The target is a stress-response A/B barrel domain-containing protein from Imperialibacter.

Target sequence: MDSQRRSFLKKGTGLLGLLGLGTYSFAKTKTMKDSSVNFYHVVYFWLKDPSEANKKTFLSHVKEYTGSIDVIKERFIGTPADTNRPVIDNTYTFSIVLAFDSKKDQDAYQEHPVHLAFVEKAQHMWSKVQVYDSVKV

Starting minibinder sequence: NLEEFLEKKMKENAPFFYKMLTENGGMSEKKAKKIIKKMLKKMRKKKFSSSLELFKAMVKYLKKAAKENGKEFDLG

Predicted complex (target, then binder):
């Protein structure tokens, strides 16, 4: 009889007391981590013919050229997420985010021989490109 | 042969460059056609060892021509 009451009090007191106060306070004060880079070059491509074969070929070209340019500090390559709200444009084929330390480095990327070779090789594959360049606040 | 290949690449690139001068660069259609025609005539007089060398020369020409007309040539 006494052992059941002691076991119940030990479990209830120790577990709930520690988790309720500490985890609640920590979860509510989470600090956001700012990006360490200063410049995002965000690009959306619309392919003329977005077949699986052409998407694979285009993706291989993008991975190749972006992997060969040293001023690119971060890279994200994506496809449209499964989201449909009215403010969402999910009609593009690929999204590409390239991060640079500065506008100067993005300007060097624009003139880079590897970037020019990509445009020459792959430009026939896309019908539209949309670019948003932004700087860190 | 190389000359035939380079001529094919010039013809393939012309619509892309036209779009870049007009839609992206704000140049009139008439002026863009004139600039591309002059560029192609000049490129045909030069010797190139590769399609990439030709492409770089065309881009350099179009950037200069756009700036001379108060416009931009932008590859994206």
């Amino acid at each position: 009889m006494d052992s059941q009451r002691r076991s119940f009090l030990k479990k209830g007191t120790g577990l709930l007391g520690l988790l309720g106060l500490g985890t609640y306070s920590f979860a509510k004060t989470k600090t956001m981590k700012d990006s360490s880079v200063n410049f995002y070059h965000v690009v959306y491509f619309w392919l003329k013919d977005p077949s699986e074969a052409n998407k694979k070929t285009f993706l291989s070209h993008v991975k190749e050229y972006t992997g060969s340019i040293d001023v690119i500090k971060e890279r994200f390559i994506g496809t449209p997420a499964d989201t449909n709200r009215p403010v969402i444009d999910n009609t593009y084929t690929f999204s590409i985010v390239l991060a640079f330390d500065s506008k100067k480095d993005q300007d060097a990327y624009q003139e880079h021989p590897v970037h020019l070779a990509f445009v020459e090789k792959a430009q026939h594959m896309w019908s539209k490109v949309q670019v948003y360049d932004s700087v860190k606040v | 042969n190389l000359e035939e290949f380079l001529e094919k690449k010039m013809k393939e690139n012309a619509p892309f460059f036209y779009k870049m001068l007009t839609e992206n660069g704000g140049m009139s259609e008439k002026k863009a056609k004139k600039i591309i025609k002059k560029m192609l005539k000049k490129m045909r007089k030069k010797k190139f060892s590769s399609s990439l060398e030709l492409f770089k020369a065309m881009v350099k020409y179009l950037k200069k021509a756009a700036k001379e007309n108060g416009k931009e040539f932008d590859l994206g």

All structures and effects described here are computed, and none comes from a binding measurement.

Trial 1 makes the mutations F55L and K56L in helix 3 of the starting binder, which is the first baseline. Phe55 rests against the target's Val119 and Glu120, and Lys56 against its Pro113. Carrying both mutations, the binder is predicted to bind worse than the baseline. The variant cannot be placed on the target with confidence, so its contacts are unknown. Leucine may cover too little of the surface that the phenyl ring occupied, although the lost lysine could also contribute.

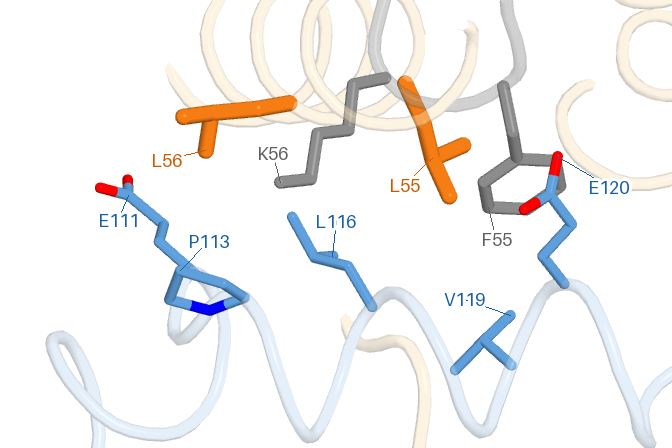
F55L and K56L near the target's Glu111, Pro113, Leu116, Val119 and Glu120, with old side chains gray, new ones orange and target residues blue. Here and below, any dashes link polar atoms that lie close in one sampled model; the text counts only contacts that most of the models share.

Trial 2 combines L52F and D74E. Leu52, in helix 3, touches the target's Ala117, while Asp74, in the C-terminal loop, has no stable contact. The variant probably binds the target better, and it becomes the baseline. Phe52 spans the target's Pro113, Leu116 and Ala117, and Glu74 lies against Val131, though near the like-charged Asp133. The binder's Leu75 gains a backbone hydrogen bond to the target's Gln110, as does Gly76 to Tyr109 and His115. Broader hydrophobic coverage and a better-seated tail are both plausible causes.

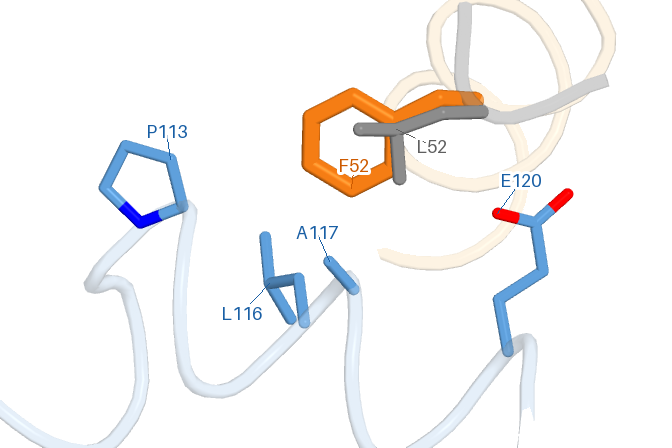
L52F with the target's Pro113, Leu116, Ala117 and Glu120.

Trial 3 introduces E74K and L75P into the tail. Glu74 sits by the target's Val131 and Asp133, and Leu75 touches Val119 while bonding to Gln110 through its backbone. In silico, affinity is on par with the baseline, which is retained. Lys74 forms a salt bridge with the target's Asp107 and touches Gln110, but approaches the positive Lys103. Pro75 meets Leu116 and Val119 and, lacking an amide hydrogen, loses the Gln110 bond. The binder's Gly76 also releases Tyr109 and His115, and its Lys56 leaves Leu116, so gains and losses may cancel.

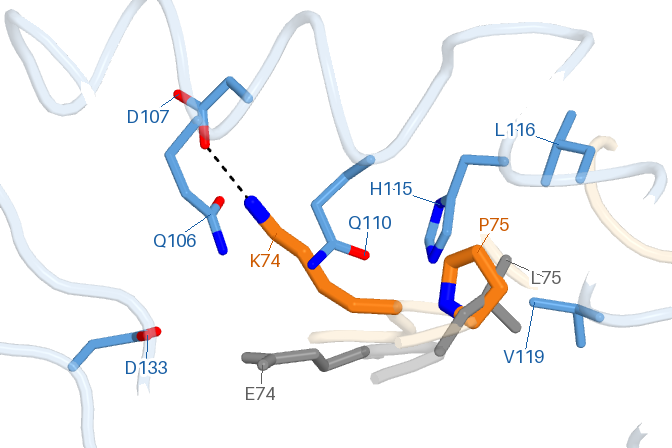
L75P and E74K with the target's Gln106, Asp107, Gln110, His115, Leu116, Val119 and Asp133.

Trial 4 pairs E12K with E74H. Glu12, in helix 1, only grazes the target's Gln123, and Glu74 lies on Val131 near Asp133. Here the mutations keep predicted binding steady, and neither is adopted. Lys12 finds no lasting partner, His74 moves against the target's Gln110, and the binder's Gly76 loses its bond to Tyr109. Neither mutated position appears to depend on a negative charge.

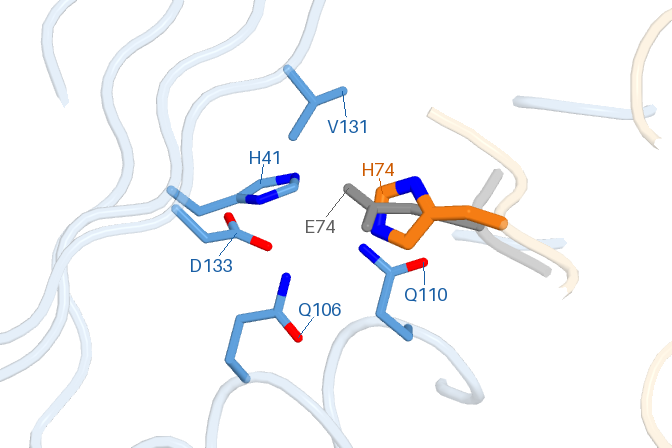
E74H with the target's His41, Gln106, Gln110, Val131 and Asp133.

Trial 5 tests V59A, at a helix 3 residue in marginal contact with the target's Leu116. Comparing the variant with the baseline for computed binding gives a tie, and valine stays. The shorter Ala59 has no consistent contact with the target, which suggests that the valine's light touch contributes little.

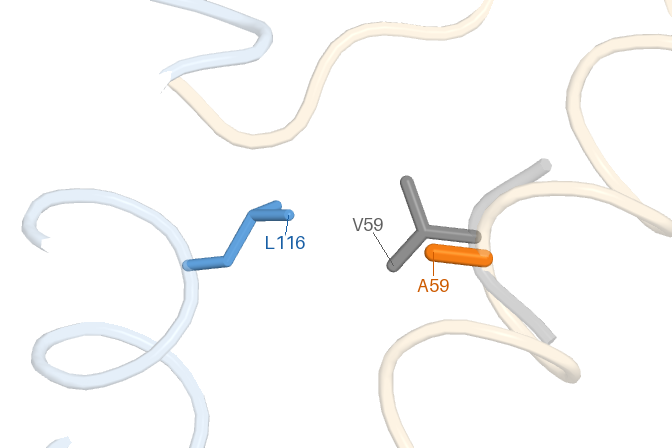
V59A with the target's Leu116.

Trial 6 makes F16Y and F52L. Phe16, in helix 1, lies against the target's Val119, Gln123 and Trp126, and Phe52 covers Pro113, Leu116 and Ala117. With these mutations engineered into the binder, the target is expected to find it a looser partner, so the baseline stands. Tyr16 keeps the same neighbors, but Leu52 reaches only Ala117, and the binder's Gly76 loses its bond to Tyr109. Reduced coverage at position 52 is a likely cause, though a cost from the tyrosine hydroxyl cannot be excluded.

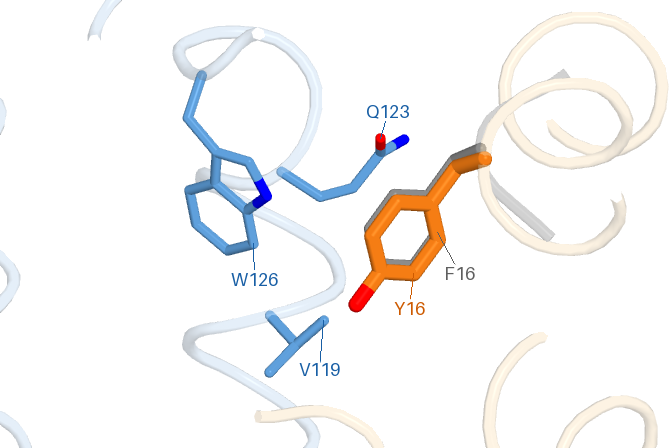
F16Y with the target's Val119, Gln123 and Trp126.

Trial 7 combines F16L and L75V. Phe16 contacts the target's Val119, Gln123 and Trp126, while Leu75 touches Val119 and bonds to Gln110. Carrying this pair, the binder is modelled as binding worse than the baseline, and the pair is dropped. Val75 preserves the leucine's contacts, whereas Leu16 keeps only Gln123. The loss probably arises at position 16, where the smaller side chain no longer reaches the hydrophobic Val119 and Trp126.

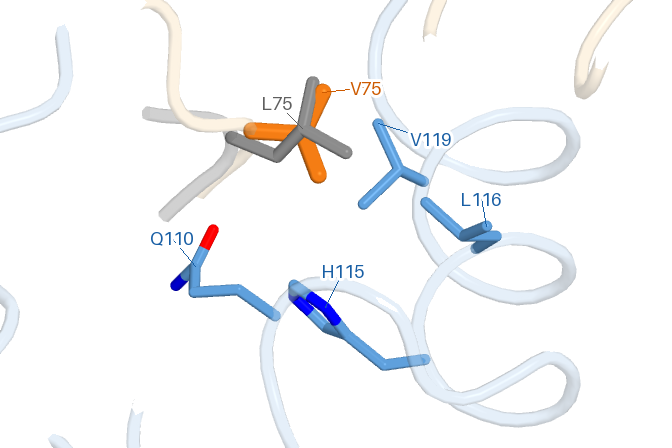
L75V with the target's Gln110, His115, Leu116 and Val119.

Trial 8 introduces S51A and F52L in helix 3. Ser51 hydrogen-bonds to the target's Glu120, and Phe52 spans Pro113, Leu116 and Ala117. The variant is predicted to bind the target worse, and is set aside. Ala51 cannot form the hydrogen bond and merely brushes Glu120, while Leu52 holds Leu116 and Ala117 but not Pro113. The binder's Lys9 gains a salt bridge to Glu120 and its Lys56 touches Pro113, apparently without making up the difference. Either mutation, or both, could be responsible.

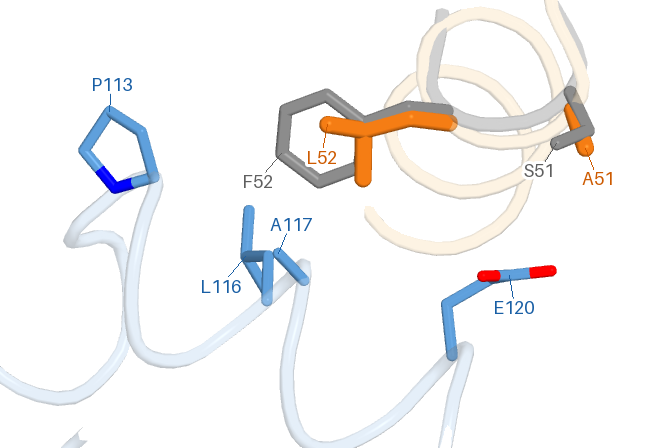
F52L and S51A with the target's Pro113, Leu116, Ala117 and Glu120.

Trial 9 makes F52A alone, removing the ring that lies over the target's Pro113, Leu116 and Ala117. In silico, affinity declines relative to the baseline, and Phe52 is kept. Ala52 loses this whole patch and only skims Glu120. Together with the leucine variants, this suggests that the exposed nonpolar face of the target helix needs a large side chain to cover it.

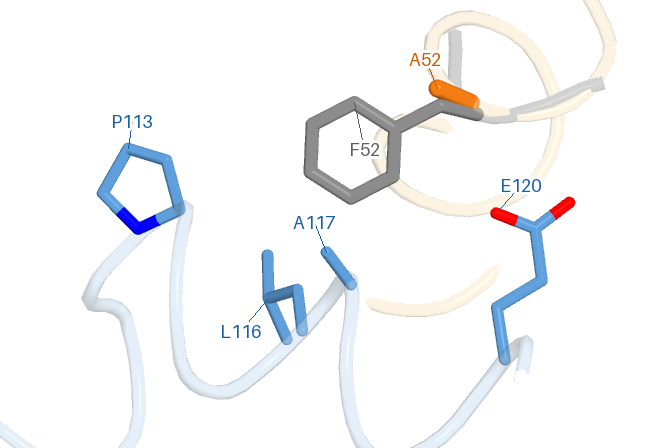
F52A with the target's Pro113, Leu116, Ala117 and Glu120.

Trial 10 pairs N24H with K56R. Asn24, in helix 1, makes glancing contact with the target's Val129, and Lys56 leans on Leu116. Here the mutations leave computed binding about level, and the baseline is unchanged. His24 settles more fully against Val129, but Arg56 draws back from Leu116, and the binder's Gly76 loses its bonds to Tyr109 and His115. These changes may offset one another, or may each matter little.

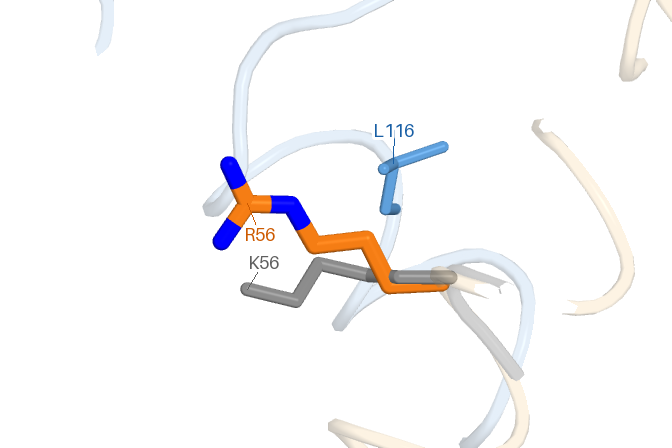
K56R with the target's Leu116.

Trial 11 tests E12D with F55Y. Glu12 grazes the target's Gln123, and Phe55 rests on Val119 and Glu120. In predicted binding, the advantage goes to the baseline, which is kept. Asp12 makes no regular contact, Tyr55 retains the phenylalanine's neighbors, and the binder's Leu75 loses its bond to Gln110. Since position 12 tolerated lysine in trial 4, tyrosine is the likelier cause, perhaps because its hydroxyl is hard to accommodate in the interface.

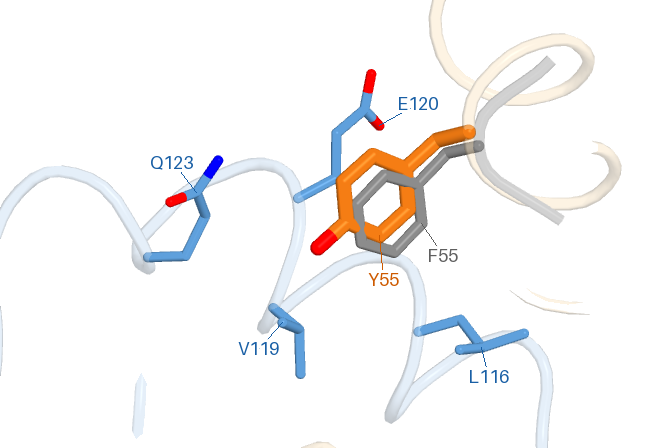
F55Y with the target's Leu116, Val119, Glu120 and Gln123.

Trial 12 combines F16L and F55L. Both phenylalanines touch the target's Val119, with Phe16 also meeting Gln123 and Trp126, and Phe55 meeting Glu120. With both leucines engineered in, the target is expected to find the binder a far looser partner, and the variant is discarded. No reliable binding arrangement emerges. The rings may jointly form a hydrophobic core around Val119 that the smaller side chains cannot fill.

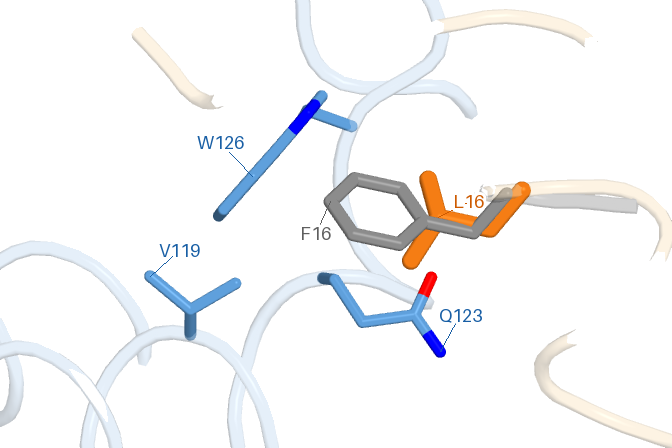
F16L with the target's Val119, Gln123 and Trp126, the variant being superposed on the baseline's pose.

Trial 13 makes E74V and L75F. Glu74 lies on the target's Val131 near Asp133, and Leu75 engages Val119 and Gln110. Carrying these mutations, the binder is predicted to bind like the baseline, which remains in place. Val74 has no persistent contact, and Phe75 touches Leu116 and Val119 but gives up the Gln110 bond. As in trial 3, the binder's Gly76 releases Tyr109 and His115, and its Lys56 leaves Leu116. The tail seems able to trade hydrogen bonds for nonpolar contact with little net effect.

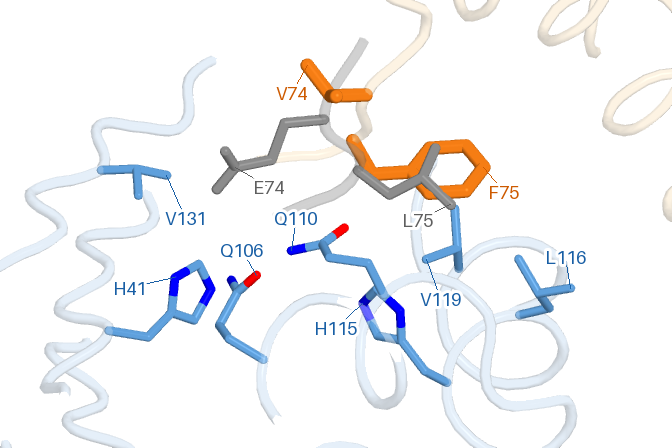
L75F and E74V with the target's His41, Gln106, Gln110, His115, Leu116, Val119 and Val131.

Trial 14 introduces G76T at the binder's C-terminus, where glycine forms backbone hydrogen bonds with the target's His41, Tyr109, Gln110 and His115. The variant probably binds the target better, and it becomes the baseline. Thr76 loses the His41 bond but keeps the others, and now nestles against Phe45, Trp126 and Val129. The gain is attributable to this mutation, most likely because the side chain occupies a hydrophobic pocket that glycine leaves empty.

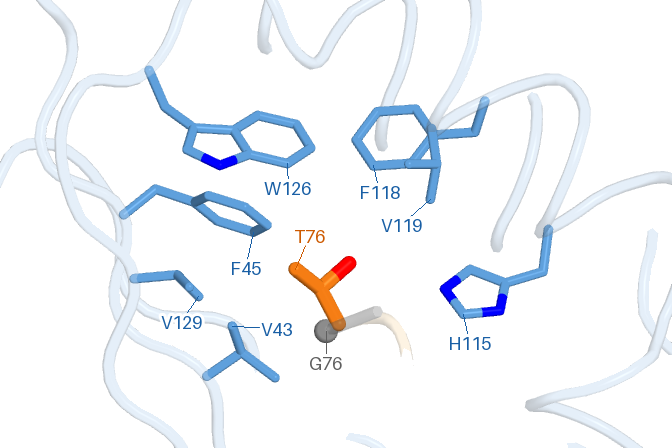
G76T with the target's Val43, Phe45, His115, Phe118, Val119, Trp126 and Val129.

Trial 15 tests E12Q, at the helix 1 residue that brushes the target's Gln123. In silico, affinity matches that of the baseline, and Glu12 is retained. Gln12 makes the same faint contact, consistent with a peripheral position whose charge is unimportant.

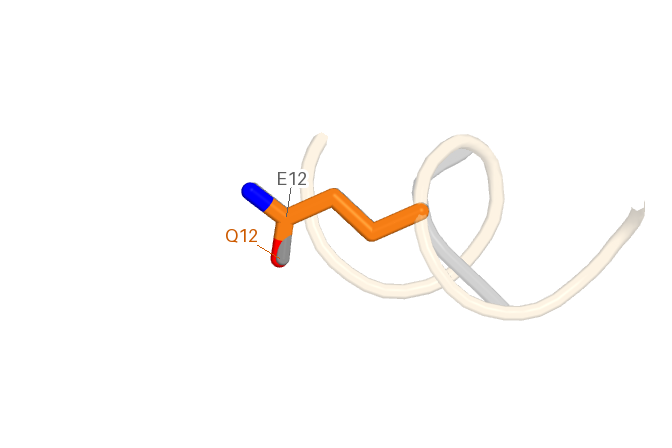
E12Q, with no target residue near enough to be drawn.

Trial 16 pairs F16L with N24D. Phe16 lies against the target's Val119, Gln123 and Trp126, and Asn24 lightly touches Val129. Here the mutations sharply lower predicted binding, and neither is carried forward. The binder shifts on the target, leaving Leu16 against Leu116 and Asp24 without a stable partner. Every variant with Leu16 has lost ground, suggesting that the ring helps fix the binder's position, although the new charge at position 24 may add to the loss.

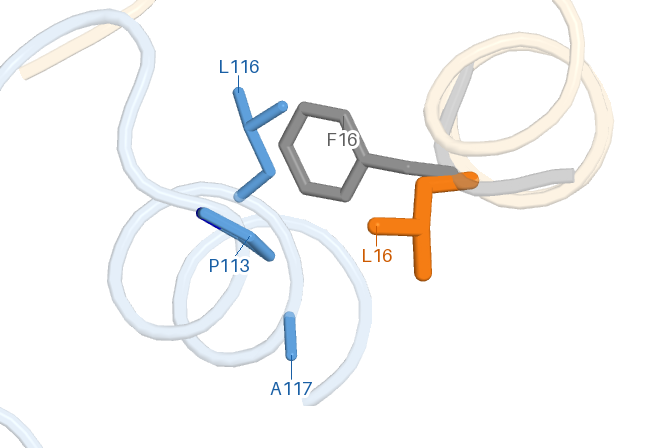
F16L with the target's Pro113, Leu116 and Ala117, the baseline binder being superposed on the new pose.

Trial 17 combines L40M and T76P. Leu40, in helix 2, has no sustained contact with the target. Thr76 sits against the target's Phe45, Trp126 and Val129 and bonds through its backbone to Tyr109, Gln110 and His115. In computed binding, the advantage goes to the variant, which becomes the baseline. Pro76 keeps the pocket contacts and the Tyr109 bond, and exchanges the Gln110 and His115 bonds for one to His41. Its rigid, nonpolar ring may suit the pocket better than threonine. Met40 also stays off the target, but an indirect effect through the binder's fold remains possible.

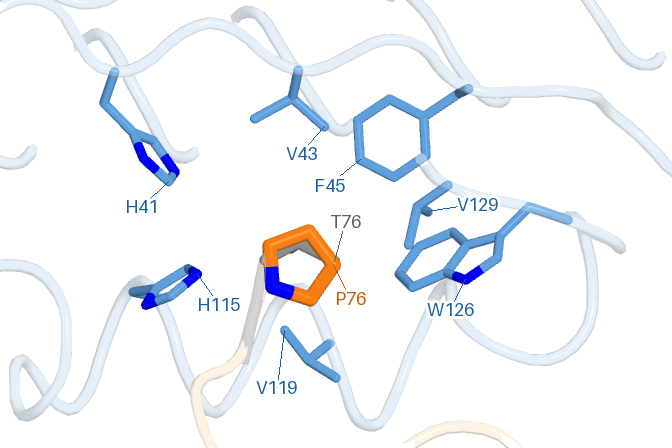
T76P with the target's His41, Val43, Phe45, His115, Val119, Trp126 and Val129.

Trial 18 makes S51A alone, at the serine that hydrogen-bonds to the target's Glu120. With this mutation engineered in, the target is expected to find the binder a looser partner, so Ser51 stays. Ala51 only just reaches Glu120. Because the mutation removes nothing but a hydroxyl, the lost hydrogen bond to the carboxylate is the likely explanation.

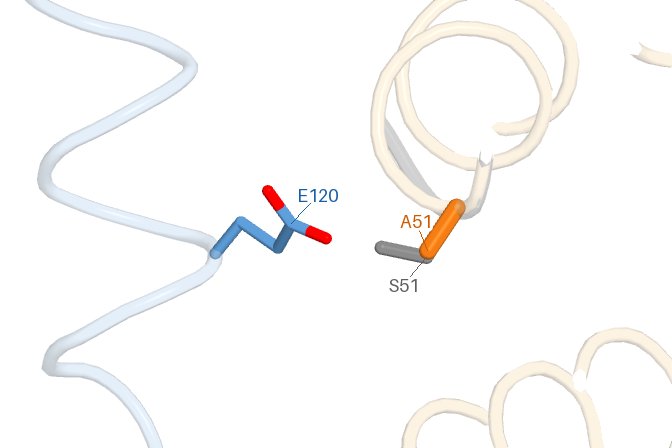
S51A with the target's Glu120.

Trial 19 tests F55H, replacing the ring that rests on the target's Val119 and Glu120. Carrying F55H, the binder is predicted to bind far worse than the baseline, and Phe55 is kept. His55 has the same partners, but surrounding contacts loosen: the binder's Phe16 leaves Val119, Phe52 leaves Pro113 and Lys56 leaves Leu116, while Leu75 gains His115. A smaller, polar ring seems to unsettle the hydrophobic cluster. The leucine and tyrosine variants likewise fit a need for both the size and the nonpolar character of phenylalanine.

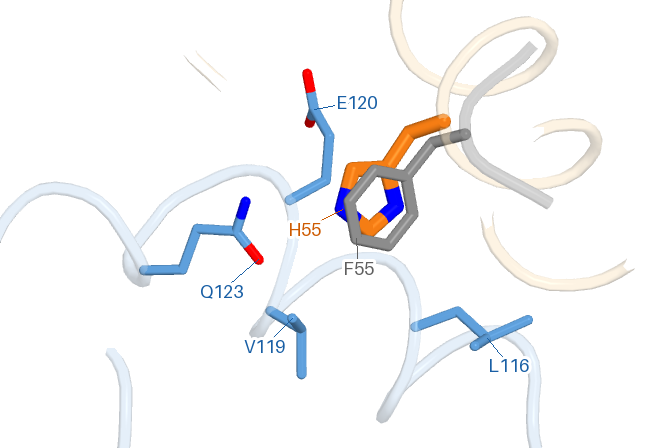
F55H with the target's Leu116, Val119, Glu120 and Gln123.

The best design overall is that of trial 17, which differs from the start by L40M, L52F, D74E and G76P. It is predicted to bind far better than the starting binder, with a confidently modelled interface.

Final sequence: NLEEFLEKKMKENAPFFYKMLTENGGMSEKKAKKIIKKMMKKMRKKKFSSSFELFKAMVKYLKKAAKENGKEFELP

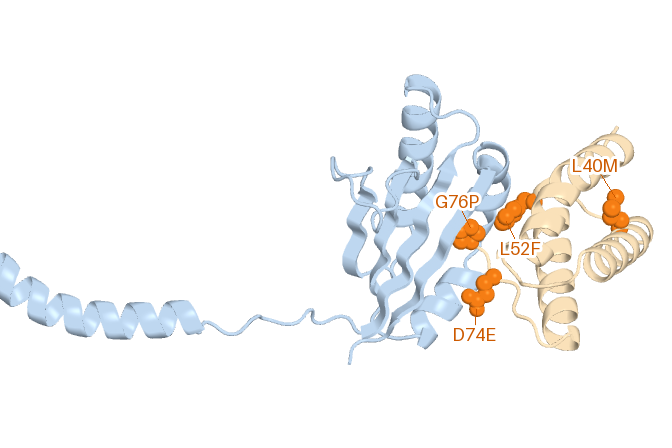
The whole final complex, with the target pale blue, the binder pale orange and the side chains that differ from the start as orange spheres.

For this target, the predictions favor phenylalanine at binder positions 16, 52 and 55, covering the helical surface from Pro113 to Gln123 and the adjoining Trp126. They also favor a serine hydroxyl at position 51 to bond with the target's Glu120. Position 76 does best with a compact side chain, such as threonine or proline, that enters the pocket of Phe45, Trp126 and Val129 while the backbone bonds to Tyr109. The binder's Asn13 and Lys19 hydrogen-bond to the target's Gln123 and Ser127 backbone, respectively, but their importance is untested.

Binder positions 12, 59, 74 and 75 appear tolerant, and a new salt bridge or extra contact from the tail brings no predicted benefit when backbone bonds are lost with it. The changes to avoid are removing the Ser51 hydroxyl, shrinking any of the interface phenylalanines, and placing a polar ring at position 55.